# Reading a Nanobody Interface, Change by Change

The target is an anti-sigma factor antagonist from Mycobacteriaceae; the sequence shown may be one domain of it.

Target sequence: MQSLEVEHEVRGDAILVSVKGDVDSLSVDALNTHLAKARDDALGQSSHLVVVDLSGVTYFGSAALNAVLSCYEDGAADGTVVVLVADQPYVLQPIEITRLDHVLQTHPTVEQALMRNGHDRDGRLTDGDGRTPR

Starting nanobody, numbered sequentially along the chain: QVQLVESGGGSVQAGGSLRLSCAASGVTSSIFNYGWFRQAPGKQREFVAAIRPNFPITYYADSVKGRFTITRDNAKNTMYLQMDSLKPEDTAVYYCNALEIGGGDSYYNYWGQGTQVTVSS

Folding the sequences together gives this model.
């Protein structure tokens, strides 16, 4: 079991949330608190973008799936764009098995997430339904 | 054990509408989502739509966005697929699905028997 660590910071004109450790039913409330703050902070940035970097996550189960989906839904409701960063199979497979790849935009690196979303502000970001295969 | 029974399939002309129903029994709080998949002859089963049981979160395959709507009646444990503006390429057997995430985050899919949808040009 690895303790959950969550940090968030302004990166360019987006909010970057860096998640490390296990996301389980015991730790997920702390993650949700950080994600809510990040969405609120993102409204003060020009891109309205939250990048959730999951590359440091060591456990990603049903609690984590619910947290990122709720973050995405709340973002859509309040005008923030929420995208994920992950490249490890044990994060990507649960997203694919649950068909959340049709909802959640996922990038392999933070740099790609920022470039794809920070340079295209004409509403194309809201078409982030996971259409690009990996 | 989860059991799923589809109904509402049939034949319709292109541009028409059908509503599929899926009655669920034996459900538990560990069900992550309910969904619809379809399989045309000679093709692999493909995702159509899904809905979260306790949230109004719905998601769709690109080929059906804007034409199909998934809804759920929690009191009846029944979900629906409203299919509008039907096209011949929507012809398939439609399967109701439930995805359970069990202990140790084990993934289990439950399937109905399927209901045929045929769209004539």
């Amino acid at each position: 079991m690895q303790s959950l660590e969550v940090e968030h910071e302004v990166r360019g004109d987006a909010i970057l949330v860096s998640v490390k450790g296990d996301v389980d039913s015991l730790s997920v409330d702390a993650l949700n608190t950080h994600l809510a703050k990040a969405r609120d902070d993102a409204l003060g940035q020009s891109s309205h973008l939250v990048v959730v970097d999951l590359s440091g996550v060591t456990y990603f189960g049903s609690a984590a799936l619910n947290a990122v989906l709720s973050c995405y839904e709340d973002g859509a409701a309040d005008g923030t764009v929420v995208v994920l960063v992950a490249d490890q199979p044990y994060v990507l497979q649960p997203i694919e098995i649950t068909r959340l790849d049709h909802v959640l935009q996922t990038h392999p690196t933070v740099e790609q997430a920022l470039m794809r979303n920070g340079h295209d502000r004409d509403g194309r970001l809201t078409d982030g339904d996971g259409r690009t295969p990996r | 054990q989860v059991q799923l029974v589809e109904s509402g399939g049939g034949s319709v002309q292109a541009g028409g509408s059908l509503r599929l129903s899926c009655a669920a029994s034996g459900v538990t709080s560990s069900i992550f989502n309910y969904g619809w998949f379809r399989q045309a002859p000679g093709k692999q089963r493909e995702f159509v739509a899904a809905i979260r049981p306790n949230f109004p979160i719905t998601y769709y395959a690109d080929s059906v966005k804007g034409r199909f709507t998934i809804t759920r009646d929690n009191a009846k444990n029944t979900m629906y697929l409203q299919m509008d503006s039907l096209k011949p390429e929507d012809t398939a057997v439609y399967y109701c699905n439930a995805l359970e995430i069990g202990g140790g985050d084990s993934y289990y899919n439950y399937w109905g028997q399927g209901t045929q949808v045929t769209v004539s040009s």

Every structure and every outcome described here was computed by a model, and none was measured in an experiment.

## 1. G104Q and D105T

Together, G104Q and D105T left the nanobody a much weaker predicted binder, so the parent stayed as it was. Both residues sit in CDR3. In the parent, G104 had no steady contact, while the side chain of D105 hydrogen-bonded to the target's Y59 and to the backbone of its S62. Q104 packed against the target's Y59, but T105 held nothing steadily. Losing the charged, hydrogen-bonding aspartate probably mattered, though the pair was not separated.

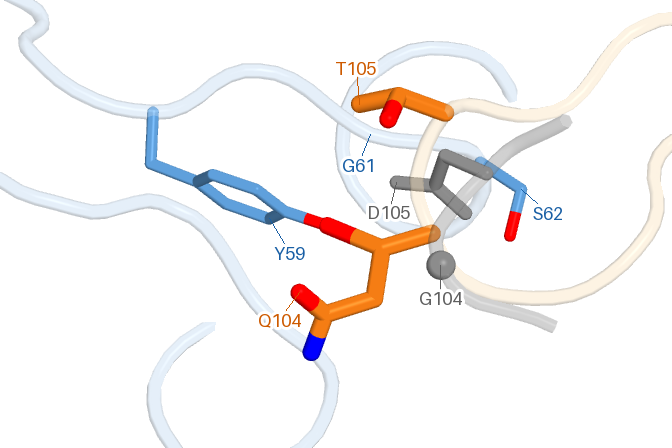
Close-up of G104Q and D105T beside the target's Y59, G61 and S62, with old side chains gray, new ones orange and the target's residues blue. In every panel, a dashed line is a polar contact in that particular model; some don't hold up in repeat predictions, and the text doesn't count them.

## 2. R52N and Y59Q

Honestly, the R52N and Y59Q mutant looked like a step backward in the prediction, and the parent was kept. Both positions are in CDR2. R52 had hydrogen-bonded to the target's N66 and packed on its L69; the shorter N52 made only slight contact with either. Y59 had lain against the target's R99, L100 and V103. Q59 hydrogen-bonded to the backbone of T98 and R99 but kept packing only on R99. A likely reason is that new polar contacts did not make up for the lost aromatic surface.

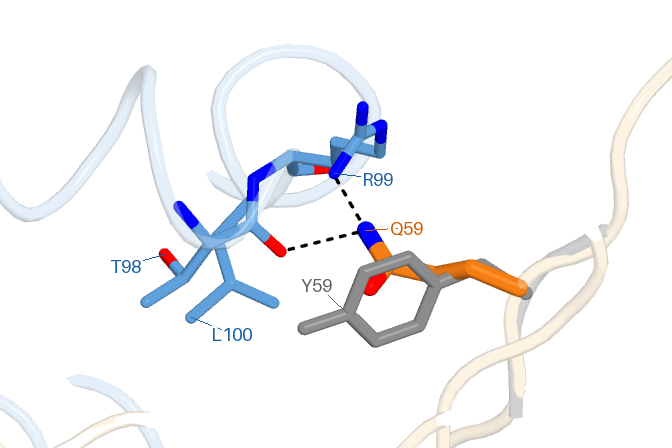
Close-up of Y59Q near the target's T98, R99 and L100, with the old binder laid onto the new pose.

## 3. L99G and I101G

The L99G and I101G change seemed to hurt predicted binding badly, and it was not carried forward. In the parent's CDR3, L99 packed on the target's I97 and T98, and I101 on its S62. Glycine has no side chain to offer, and both contacts faded to almost nothing. The pose shifted, and R52 formed a salt bridge with the target's E73, yet the design still ranked far lower. The inference is that this part of CDR3 needs hydrophobic bulk, although the pair doesn't show which loss cost more.

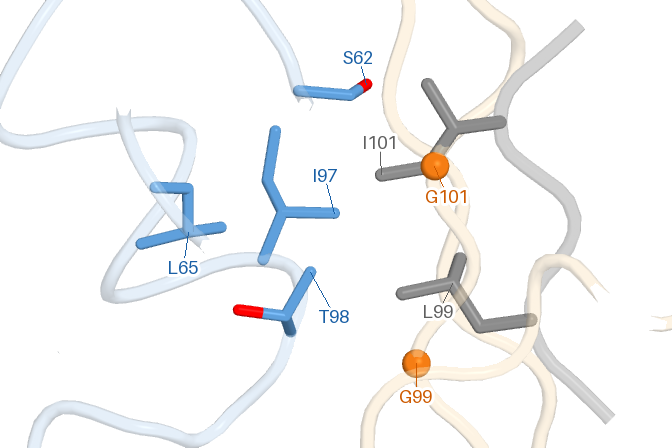
Close-up of L99G and I101G beside the target's S62, L65, I97 and T98.

## 4. Y59K and I101F

Y59K with I101F appeared strongly detrimental to binding in the prediction, so the parent was retained. The changes replaced CDR2's Y59, which packed on the target's R99, L100 and V103, and CDR3's I101, which packed on S62. The model could not place this mutant reliably, so its new contacts can't be read. One plausible problem is charge: K59 would bring a positive side chain to a spot where the parent's tyrosine lay against the target's positive R99. The contribution of I101F remains unknown.

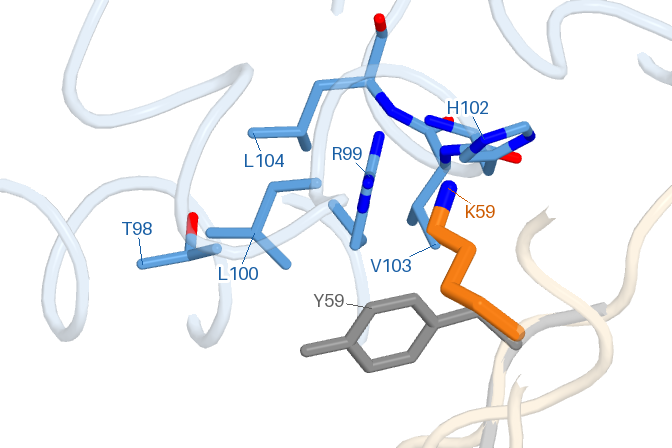
Close-up of Y59K, laid onto the earlier design's pose, near the target's T98, R99, L100, H102, V103 and L104.

## 5. Y59L and I101T

Introduced into the binder, Y59L and I101T gave a predicted affinity that was severely compromised, and the parent went forward unchanged. Here Y59 lost its aromatic ring but stayed hydrophobic, while I101 became smaller and more polar. Again there was no dependable placement from which to read new contacts. The result would fit a need for an aromatic residue at 59, a greasier one at 101, or both; the pair can't distinguish these.

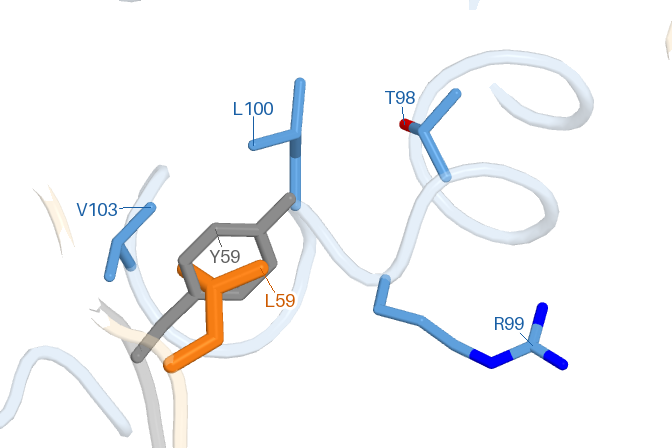
Close-up of Y59L beside the target's T98, R99, L100 and V103.

## 6. F32Q and I101Y

F32Q and I101Y left the nanobody a far weaker predicted binder, and neither change was kept. F32, in CDR1, had packed on the target's L65, T98 and L100, and I101 on S62. The mutant's binding pose was too uncertain to interpret contact by contact. Swapping a hydrophobic ring for a polar amide at 32 is a likely liability beside those leucines, but I101Y may have contributed too.

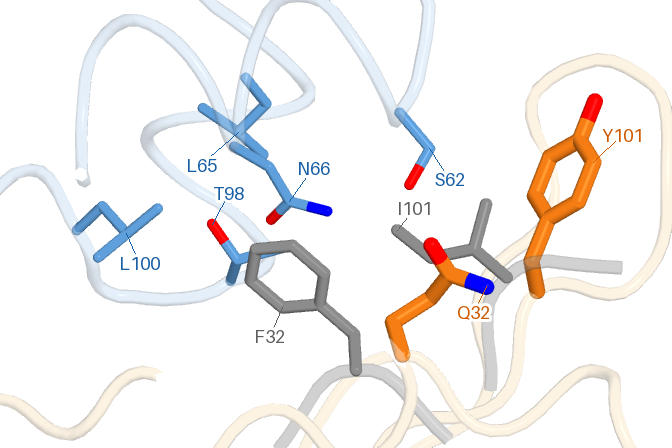
Close-up of F32Q and I101Y near the target's S62, L65, N66, T98 and L100.

## 7. R52Y and I101L

Honestly, the R52Y and I101L mutant looked like an improvement in the prediction, and it became the new parent. R52 gave up its hydrogen bond to the target's N66 and its packing on L69. In its place, Y52 packed on T98 and L100 and hydrogen-bonded to the backbone of T98. In CDR3, L101 kept the contact with S62 and added T98. The pose also shifted, bringing F55 against the target's N66 and L69, while N33 lost its hydrogen bond to the backbone of T98. Aromatic and aliphatic surface probably suited this patch, but the two changes share the credit.

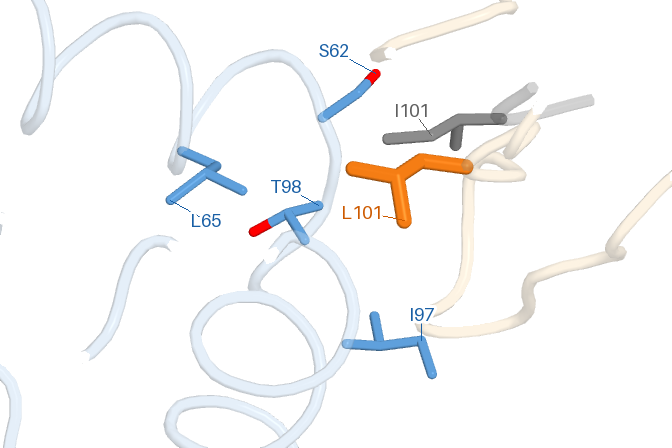
Close-up of I101L beside the target's S62, L65, I97 and T98.

## 8. F32L and F55Y

The F32L and F55Y change seemed to hurt predicted binding, so the parent from the previous trial stayed in place. F32 had packed on the target's L65, N66, T98 and L100; L32 kept only T98. In CDR2, F55 had packed on N66, L69 and S70, whereas Y55 met L69 and E73. N33 regained its hydrogen bond to the backbone of T98, but Y52 stopped packing there. The smaller, non-aromatic side chain at 32 probably covered less of the target, though F55Y is not cleared of blame.

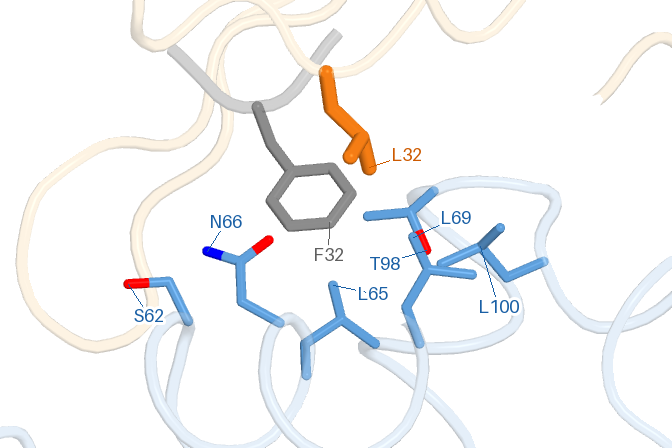
Close-up of F32L near the target's S62, L65, N66, L69, T98 and L100.

## 9. N33T and G104Q

N33T with G104Q appeared beneficial to binding in the prediction, and the mutant became the new parent. At 33, in CDR1, the slight contact with the target's T98 hardly changed. At 104, glycine had touched nothing steadily. Q104 packed on the target's Y59 and Y90, its side chain hydrogen-bonded to the backbone of F60, and its own backbone hydrogen-bonded to Y59. Nearby, G102 gained backbone hydrogen bonds to S62. The contacts point to Q104 as the likelier contributor, since glutamine can both pack and hydrogen-bond, but the changes were not tested apart.

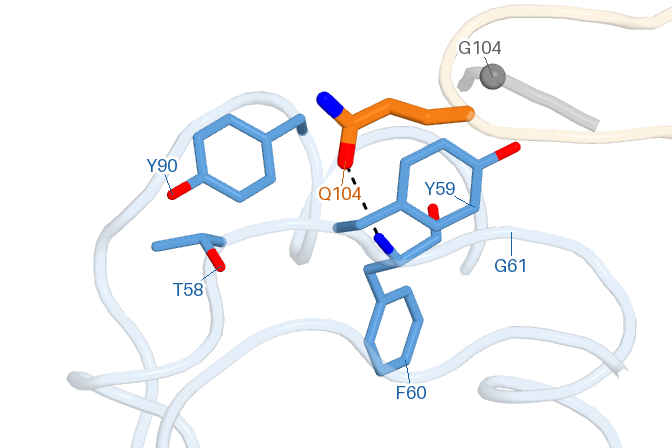
Close-up of G104Q beside the target's T58, Y59, F60, G61 and Y90.

## 10. Y52R and L101W

Introduced into the binder, Y52R and L101W gave a predicted affinity that was greatly reduced, and the parent was kept. R52 recovered the hydrogen bond to the target's N66 but lost Y52's contacts with T98 and L100. W101 touched more of the target than L101 had, adding L65, P94 and I97 to S62 and T98. So contact at 101 can't explain the drop. The shifted pose and F32's lost packing on N66 and L69 suggest, tentatively, that the larger side chain disturbed its surroundings.

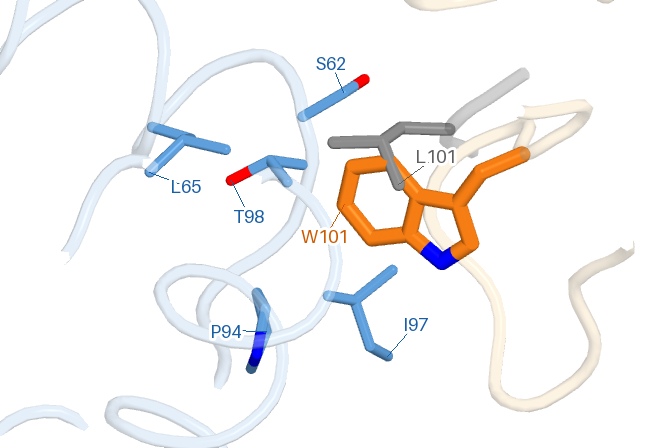
Close-up of L101W near the target's S62, L65, P94, I97 and T98.

## 11. I57W and Y59F

I57W and Y59F left the nanobody a weaker predicted binder, and the parent remained. Both changes fall in CDR2. I57 had packed on the target's L69, E73 and V103; W57 kept all three and added Y72 and L100. F59 lost the packing on R99, kept H102 and gained V103. Elsewhere, F32 lost N66, F55 lost S70 and L101 lost S62. The local contacts don't clearly explain the result; the extra bulk at 57 may have cost packing elsewhere.

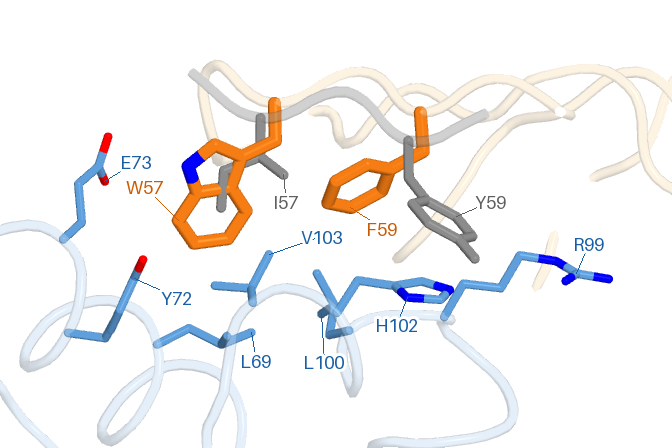
Close-up of I57W and Y59F beside the target's L69, Y72, E73, R99, L100, H102 and V103.

## 12. Y52V and F55L

Honestly, the Y52V and F55L mutant looked like a step backward in the prediction, so the parent was unchanged. Y52 had packed on the target's T98 and L100 and hydrogen-bonded to the backbone of T98; V52 packed only on L69. F55 had spanned N66, L69 and S70, while L55 kept just L69. The binder's Y59 picked up new contacts with T98, L100 and V103. Even so, losing two aromatic rings probably cost more than that rearrangement returned.

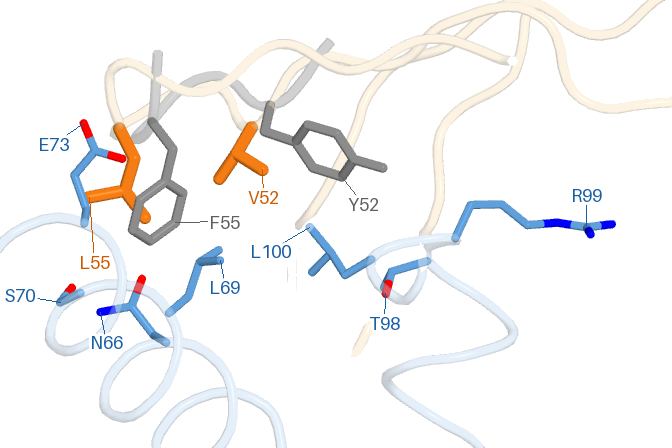
Close-up of Y52V and F55L near the target's N66, L69, S70, E73, T98, R99 and L100.

## 13. I57P and L99V

The I57P and L99V change seemed to hurt predicted binding, and it was left behind. P57 kept its contact with the target's E73 but lost L69 and V103. V99, in CDR3, still packed on I97 and T98, as L99 had. Y59 gained a hydrogen bond to E73, while Y52 stopped packing on T98. The poorer hydrophobic contact at 57 is the more visible loss, but a small cost from the shorter valine can't be excluded.

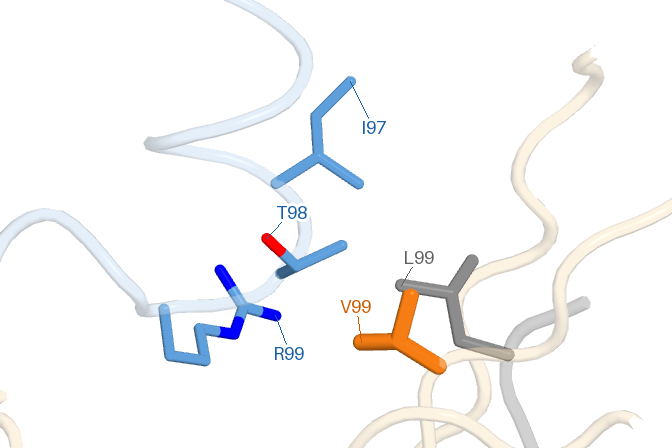
Close-up of L99V beside the target's I97, T98 and R99.

## 14. F32I and I57V

F32I with I57V appeared strongly detrimental to binding in the prediction, and the parent held its place. F32 had by now spread over the target's L65, N66, L69, T98 and L100; I32 retained only T98. V57 kept V103 but lost L69 and E73. The hydrogen bonds from G102's backbone to S62 also disappeared. Both replacements were still hydrophobic, so the likely trouble was lost size and, at 32, lost aromaticity.

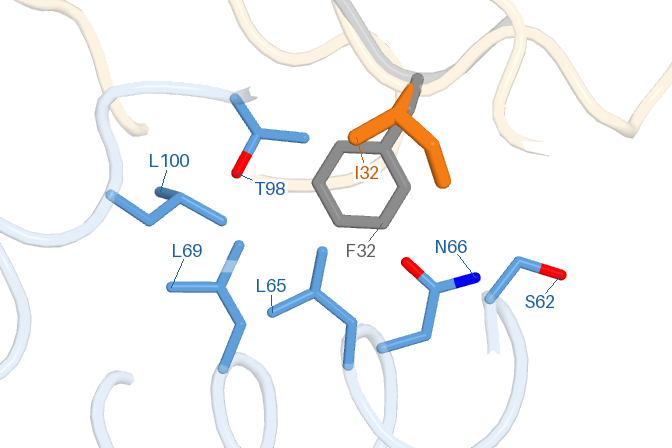
Close-up of F32I near the target's S62, L65, N66, L69, T98 and L100.

## 15. F55Q and L99Y

Introduced into the binder, F55Q and L99Y gave a predicted affinity that was badly compromised, and neither was carried forward. F55 had packed on the target's N66, L69 and S70, and L99 on I97 and T98. The model gave no trustworthy placement for the mutant, so what replaced those contacts is unknown. A polar side chain at 55 and a bulky ring at 99 are both plausible causes.

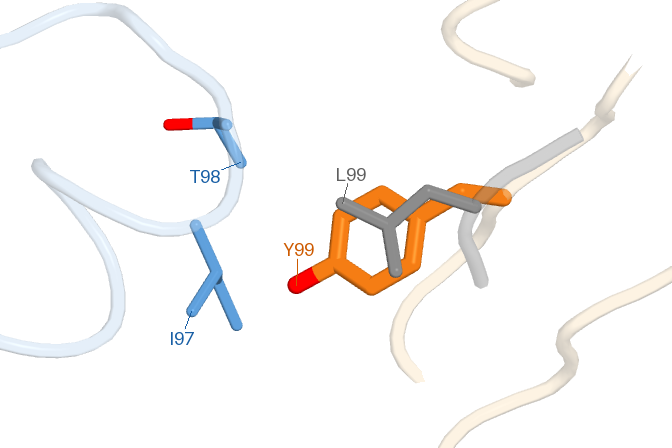
Close-up of L99Y, laid onto the earlier design's pose, beside the target's I97 and T98.

## 16. F55Y and G102V

F55Y and G102V left the nanobody a much weaker predicted binder, so the parent stood. Y55 kept its packing on the target's L69 and S70 and gained a hydrogen bond to N66. V102, however, had no steady contact, whereas G102 had made backbone hydrogen bonds to S62. Q104's backbone also lost its hydrogen bond to the target's Y59. Valine's added bulk probably disturbed this stretch of CDR3, though F55Y came along with it.

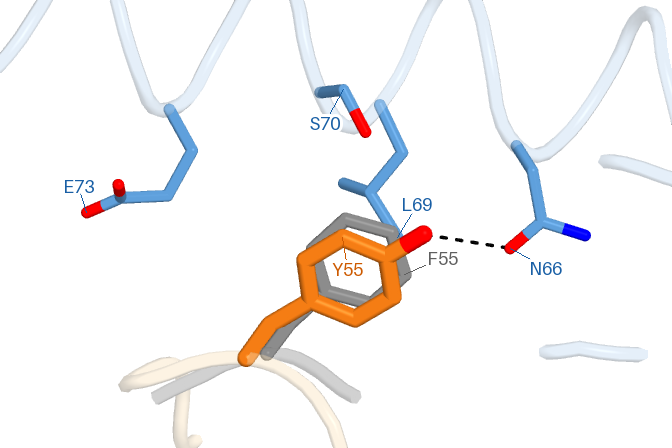
Close-up of F55Y near the target's N66, L69, S70 and E73.

## The design that came through

The best design carried R52Y, I101L, N33T and G104Q, and was predicted to be far better than the starting nanobody.

Final sequence: QVQLVESGGGSVQAGGSLRLSCAASGVTSSIFTYGWFRQAPGKQREFVAAIYPNFPITYYADSVKGRFTITRDNAKNTMYLQMDSLKPEDTAVYYCNALELGGQDSYYNYWGQGTQVTVSS

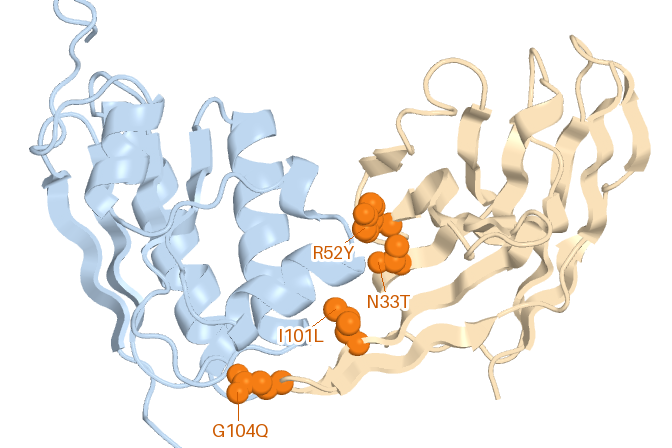
The whole complex, with the target pale blue, the binder pale orange and the side chains that differ from the start shown as orange spheres.

## What this target wants from a binder

The predictions favor a broad hydrophobic and aromatic surface over the target's L65, L69, T98 and L100. F32 and F55 supply much of it. Glutamine, leucine and isoleucine at 32, and tyrosine, leucine and glutamine at 55, all came in mutants that ranked lower. At 52, tyrosine is favored over arginine, asparagine and valine, with packing and a hydrogen bond to the backbone of T98.

Keep tyrosine at 59, beside the target's R99 and H102; lysine, glutamine, leucine and phenylalanine all arrived in weaker designs. Isoleucine at 57 seems a sensible middle size, since tryptophan, proline and valine fared no better.

In CDR3, leucine suits both 99 and 101. At 101, glycine and threonine offer too little hydrophobic surface, while phenylalanine, tyrosine and tryptophan may be too bulky. Glycine at 102 and glutamine at 104 accompany hydrogen bonds around the target's Y59, F60 and S62. G104Q appeared in a weaker mutant alongside D105T and in a stronger one without it, which makes D105 worth keeping, although the parents differed.

Every trial changed two residues at once, so these are preferences, not proofs. The broader caution is that more contact is not automatically better: tryptophan at 101 and at 57 touched more of the target, yet both mutants were predicted to bind less well.